Designing an antibody Fv against a CopG family transcriptional regulator

The target, a CopG family transcriptional regulator sequence from a Betaproteobacteria bacterium: MNIGYVALTIPDDVVTWINGHFREIDRATAIGLLEDAVDEWDKPVEARLLRCLVIGARGDIDRLSDLVEELRIDNEDVILSGEYESRGGDLVKVRDLNEPLGDS

The starting Fv: VH: EVQLVQSGPELKKPGASVKVSCKASGYTKYFIYMNWVRQAPGQGLEWMGWIHVRTGEPTYADDFKGRFVFSLDTSVSTAYLQISSLKAEDTAVYYCERSSSPNNWGQGTLVTVSS VL: DIQVTQSPSSLSASVGDRVTITCITSTDVGYGLNWYQQKPGKVPKLLISGADILEPGVPSRFSGSGSGTDFTLTISSLQPEDVATYYCLQRYSYVDTFGQGTKVEIK

The site was a largely helical, acidic surface, where target Asp62, Asp66 and Glu69 lay near the nonpolar Leu33, Ile61 and Val68, and loops supplied Arg23 and Arg58. Initially, the heavy-chain CDR-H3 loop met target Asp62 and Asp66, CDR-H1 covered the nonpolar residues, and the light chain reached both arginines.

All structures and binding outcomes here were predicted by computation, and none was measured experimentally. Numbering runs sequentially along each chain, not by an antibody scheme. Each trial modified the best design so far, called the reference.

Trial 1 made the replacement heavy-chain S100K, and predicted affinity was seemingly higher than at the start. The serine had rested against target Asp62 and hydrogen-bonded to Asp66. Lysine lay against Asp66 and formed salt bridges to both it and target Glu69, so its reach and charge plausibly suited this acidic patch. The variant became the reference.

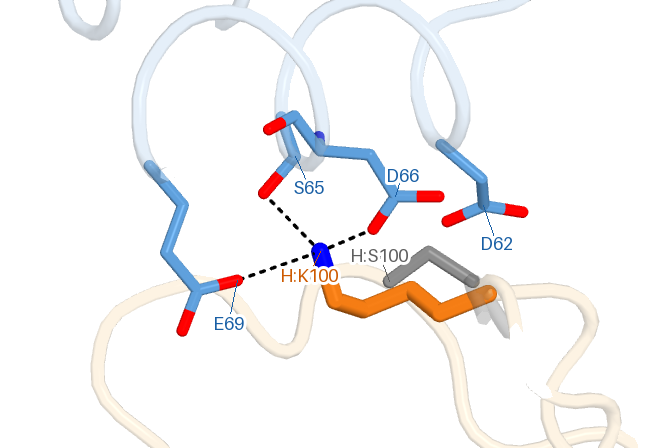
Heavy-chain S100K, with the old side chain gray, the new one orange, and target Asp62, Ser65, Asp66 and Glu69 blue. In every panel, a dashed line is a polar contact in that particular model; the text follows the consensus of the predictions, so the two can differ.

Trial 2 modeled light-chain E55W, which appeared to impair binding severely and was discarded. This CDR-L2 glutamate had no consistent target contact, yet with tryptophan the complex could not be placed reliably. Added bulk or lost charge may have disturbed the neighboring loops, but the contacts offered no explanation.

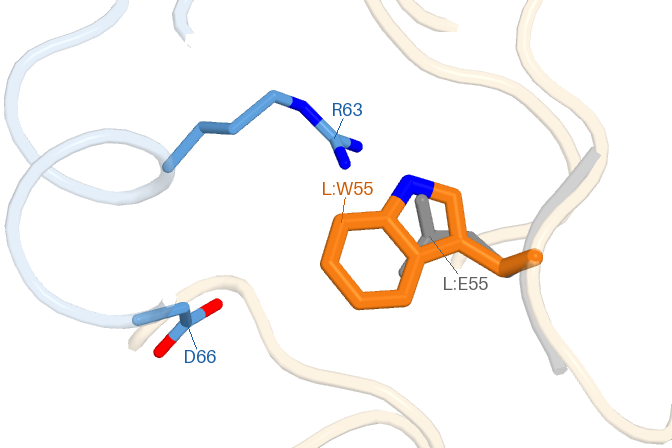
Light-chain E55W, overlaid on the reference pose, with target Arg63 and Asp66.

In trial 3, the predicted effect of light-chain Y31D on affinity was strongly detrimental. The CDR-L1 tyrosine had leaned against target Arg58, while the variant's binding geometry was uncertain. Aspartate might seem a natural partner for arginine, but a broad aromatic face probably served better than a short acid. Tyrosine stayed.

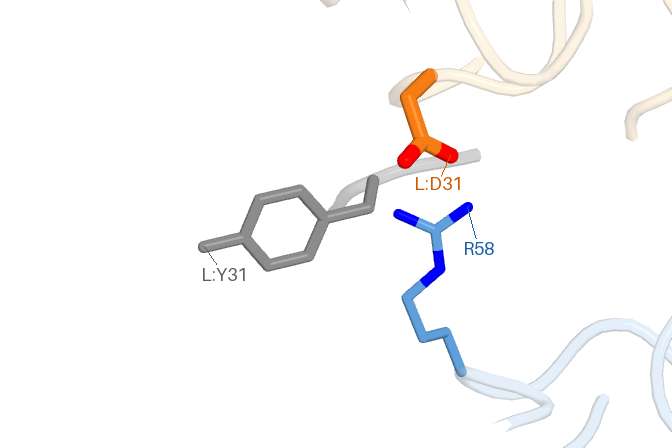
Light-chain Y31D with target Arg58.

Trial 4 gave reason to expect that heavy-chain K100H made binding neither appreciably stronger nor weaker. Histidine gave up the salt bridges to target Asp66 and Glu69, but hydrogen-bonded to Asp66 and fitted against target Asp62 and Arg63. One set of interactions apparently compensated for the other. The reference kept lysine.

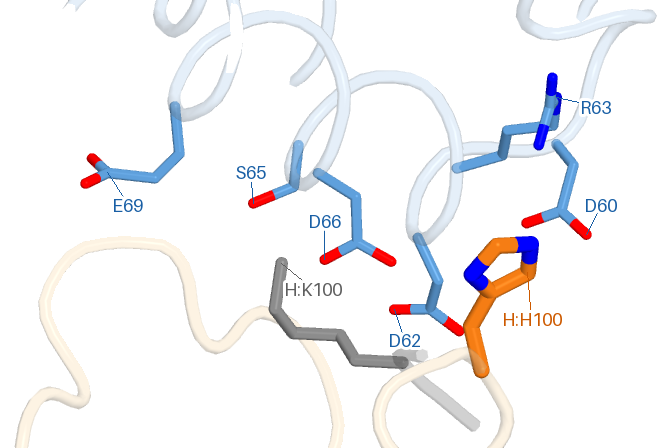
Heavy-chain K100H with target Asp62, Arg63, Asp66 and Glu69.

Trial 5 combined heavy-chain S101T with light-chain R91D, which, per the model, probably impaired recognition greatly. In the reference, the serine's backbone hydrogen-bonded to target Asp66, and the arginine only grazed target Arg23 and Asp62. The variant yielded no dependable arrangement. A branched threonine could have strained CDR-H3, or a new acid could have repelled Asp62, but the effects were inseparable. Neither replacement was kept.

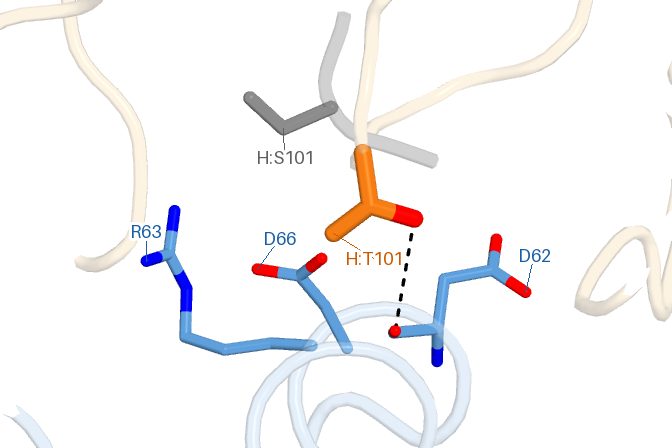
Heavy-chain S101T with target Asp62, Arg63 and Asp66.

Trial 6 tried light-chain R91Y alone, and modeled affinity seemed far lower than that of the reference. The binding mode again became uncertain. Although the arginine's contacts with target Arg23 and Asp62 were marginal, its positive charge or flexible shape may have mattered beside the acidic surface. It was retained.

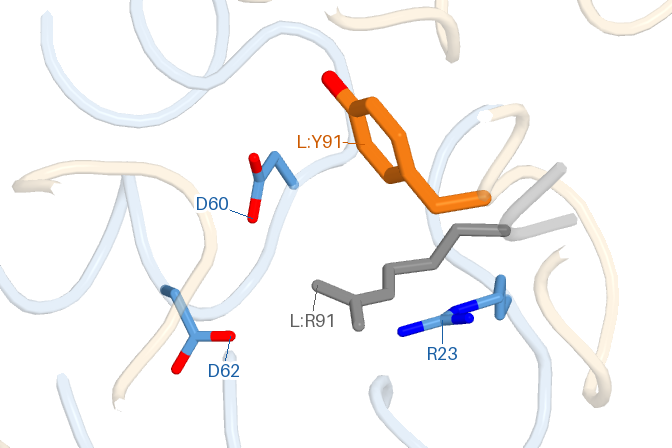
Light-chain R91Y with target Arg23, Asp60 and Asp62.

Modeled in trial 7 were heavy-chain S99Y and K100S, which together appeared to leave binding about the same. Position 100 lost its salt bridges and merely brushed target Asp66, whereas the new tyrosine settled against target Asp62, which its predecessor had scarcely reached. Heavy-chain Tyr27 and Tyr33 also gained packing with target Glu69 and Asp26, respectively. Extra packing may have offset the lost charge pairs, but the variant was not adopted.

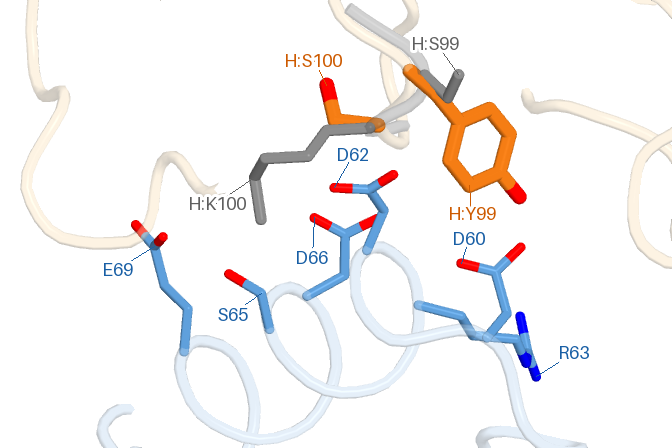
Heavy-chain S99Y and K100S with target Asp62, Ser65, Asp66 and Glu69.

For trial 8, heavy-chain I32Q with K100H, the expected effect on affinity was sharply detrimental. The isoleucine had sat against target Thr29 and Leu33, and the variant's contacts could not be assigned with confidence. Because K100H alone had been tolerated, suspicion fell on putting a polar glutamine at this largely nonpolar contact, though the combination could also have been responsible. Both were dropped.

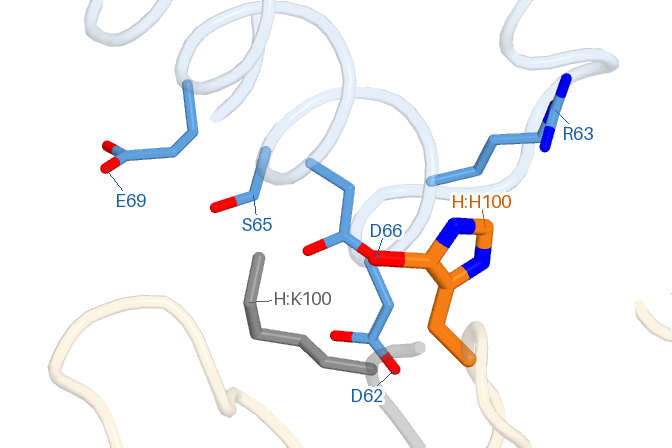
Heavy-chain K100H with target Asp62, Arg63, Ser65, Asp66 and Glu69.

In trial 9, there was reason to expect that light-chain D96E made binding stronger. Both acids formed a salt bridge with target Arg23. Elsewhere, light-chain Arg91 gained a bridge to target Asp60, while heavy-chain Tyr30 lost contact with target Leu33. Glutamate's extra methylene perhaps let CDR-L3 settle more favorably while preserving its charge pair. This became the reference.

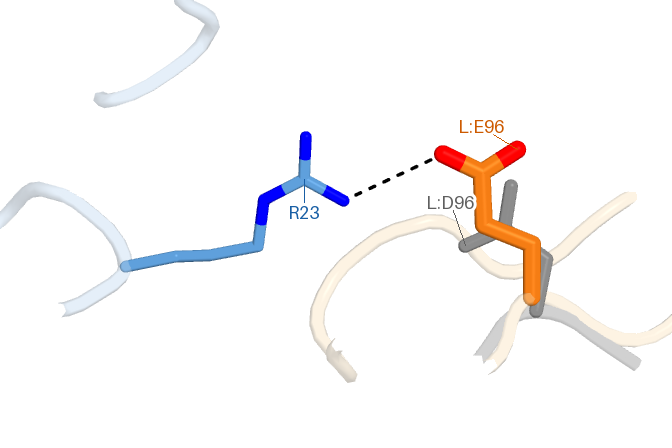
Light-chain D96E with target Arg23.

Trial 10 introduced heavy-chain K100R, which, according to the model, probably impaired recognition. Arginine kept the salt bridges to target Asp66 and Glu69, but only pressed against target Ser65, to which lysine now hydrogen-bonded. Light-chain Tyr94 also lost its packing against target Glu24. Since the charge was unchanged, the broader guanidinium group presumably fitted less well. Lysine remained.

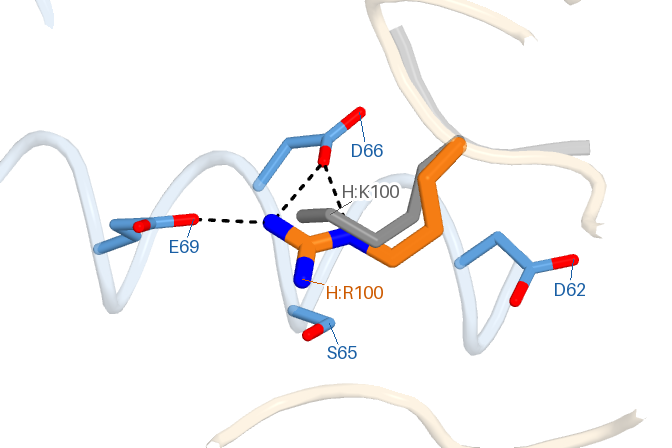
Heavy-chain K100R with target Asp62, Ser65, Asp66 and Glu69.

Trial 11 paired light-chain Y92R with Y94D, and computed affinity was seemingly higher. At position 92, tyrosine had skimmed target Arg23, and arginine made similarly faint contact along target Gly20 to Arg23. At position 94, aspartate stayed against target Ile25 but lost tyrosine's hydrogen bond and packing with target Glu24. Heavy-chain Ile32 gained contact with target Ser65. These changes did not clearly explain the gain, and neither replacement could be credited alone. Both were carried forward.

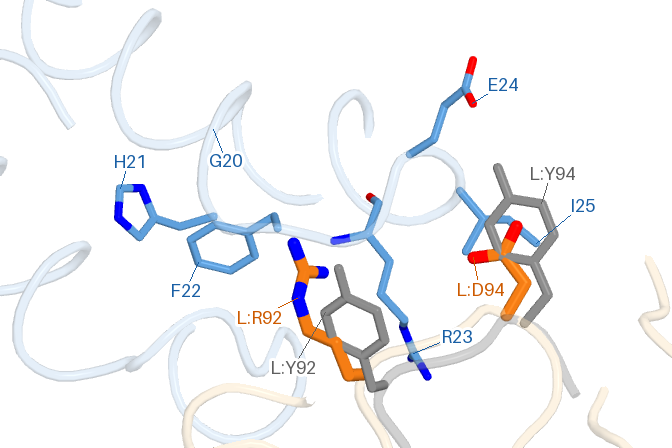
Light-chain Y92R and Y94D with target Gly20 through Ile25.

Trial 12 modeled heavy-chain V53I with light-chain A51V, and the pair appeared to enhance binding. Neither position touched the target consistently, before or after, although heavy-chain Ile32 gained packing with target Ile61. The larger aliphatic side chains may have adjusted the loops from within the Fv, but their separate contributions were unknown. Both entered the reference.

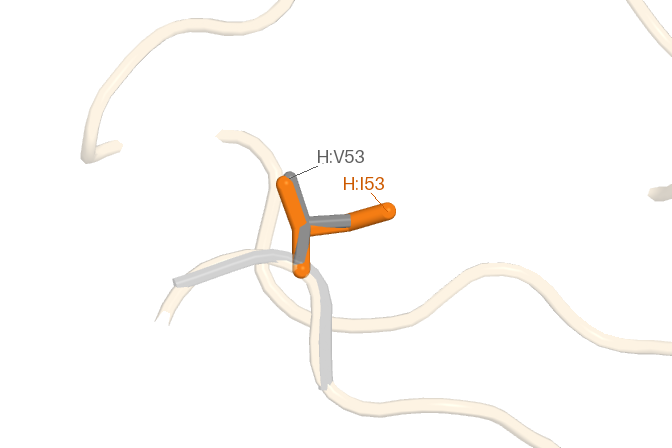
Heavy-chain V53I, with no target residue near enough to draw.

In trial 13, the predicted effect of heavy-chain K100S on affinity was detrimental. Serine still touched target Asp62 and hydrogen-bonded to Asp66, but lacked lysine's salt bridges and its bond to target Ser65. Heavy-chain Tyr30 also lost packing with target Leu33, Val68 and Arg72. New contacts from heavy-chain Tyr27, Ile32 and Arg98 to target Glu69, Leu33 and Asp66, respectively, apparently did not compensate. Lysine was kept.

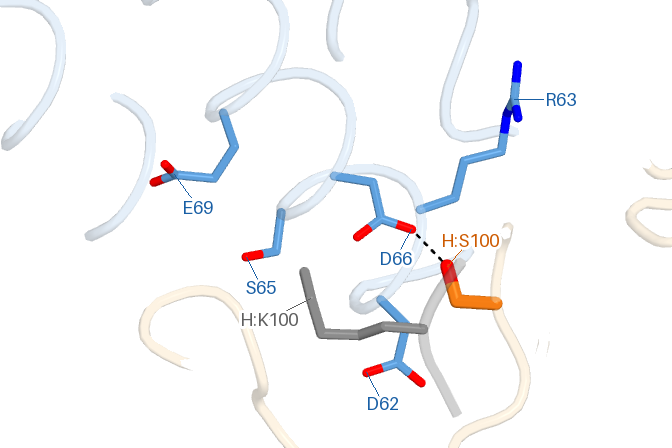
Heavy-chain K100S with target Asp62, Ser65, Asp66 and Glu69.

Trial 14 gave grounds to expect that light-chain I53Y with E96K made binding weaker. Isoleucine had contacted target Arg58 and Arg63, whereas tyrosine held only Arg63. The charge reversal at position 96 removed the salt bridge to target Arg23, and light-chain Arg91 lost its bridge to target Asp62 while gaining packing with Asp60. The broken charge pairs were a plausible cause, but the tyrosine could have contributed. The reference stood.

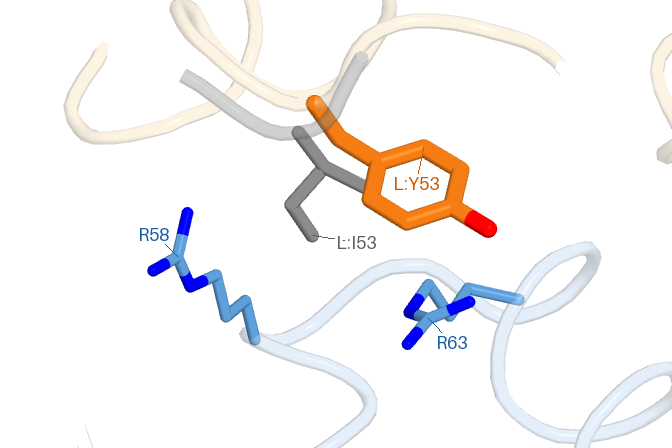
Light-chain I53Y with target Arg58 and Arg63.

Trial 15 made light-chain D94L, which, per the model, probably left recognition intact. Leucine lay against target Ile25 just as aspartate had, suggesting that this contact did not depend on a negative charge. The reference kept aspartate.

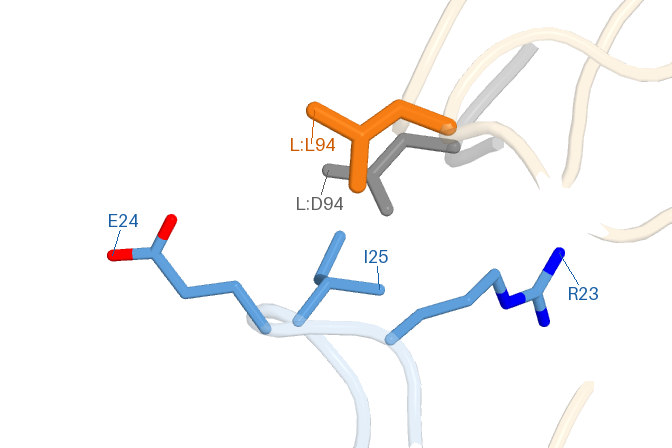
Light-chain D94L with target Arg23, Glu24 and Ile25.

Trial 16 tried light-chain G50N, whose predicted affinity seemed about equal to that of the reference. Asparagine preserved glycine's backbone hydrogen bond to target Arg58, added packing against Arg58 and Asp60, and hydrogen-bonded to the latter. The cost of burying a polar amide may have canceled the benefit of these contacts. Glycine stayed.

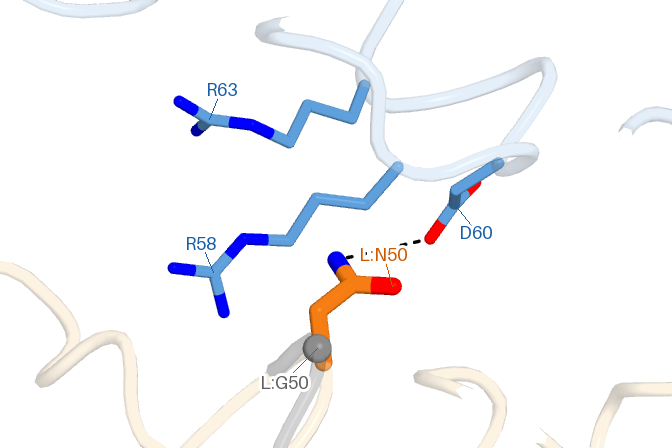
Light-chain G50N with target Arg58, Asp60 and Arg63.

The best design overall was the one from trial 12: VH: EVQLVQSGPELKKPGASVKVSCKASGYTKYFIYMNWVRQAPGQGLEWMGWIHIRTGEPTYADDFKGRFVFSLDTSVSTAYLQISSLKAEDTAVYYCERSKSPNNWGQGTLVTVSS VL: DIQVTQSPSSLSASVGDRVTITCITSTDVGYGLNWYQQKPGKVPKLLISGVDILEPGVPSRFSGSGSGTDFTLTISSLQPEDVATYYCLQRRSDVETFGQGTKVEIK

It carried heavy-chain V53I and S100K with light-chain A51V, Y92R, Y94D and D96E. Its interface was modeled with confidence, and its predicted binding was far better than that of the starting Fv.

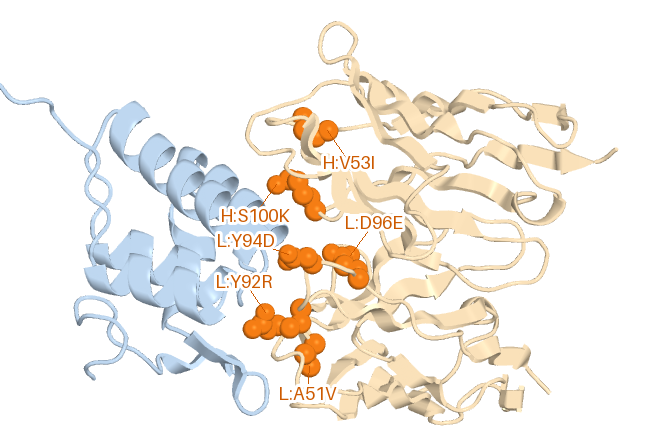
The whole final complex, with the target pale blue, the binder pale orange, and side chains that differ from the start as orange spheres.

Against this target, the predictions favored charges matched locally and presented in a suitable shape. At heavy-chain position 100, lysine served target Ser65, Asp66 and Glu69. Histidine did about as well, arginine did worse, and serine kept pace only alongside heavy-chain Tyr99. In the light chain, the favored design set Arg91 against target Asp60 and Asp62, and an acid at position 96, preferably glutamate, against target Arg23.

For packing, the predictions favored aromatic light-chain Tyr31 against target Arg58 and, less certainly, aliphatic heavy-chain Ile32 against target Thr29 and Ile61. Heavy-chain Tyr30, Tyr33 and Trp50 supplied further aromatic contacts but were never varied. Light-chain position 94 accepted aspartate or leucine, and position 50 glycine or asparagine. The predictions argued against aspartate at light-chain position 31, tryptophan at light-chain position 55 and the loss of light-chain Arg91. On the weaker evidence of paired replacements, they also disfavored glutamine at heavy-chain position 32 and a positive charge at light-chain position 96.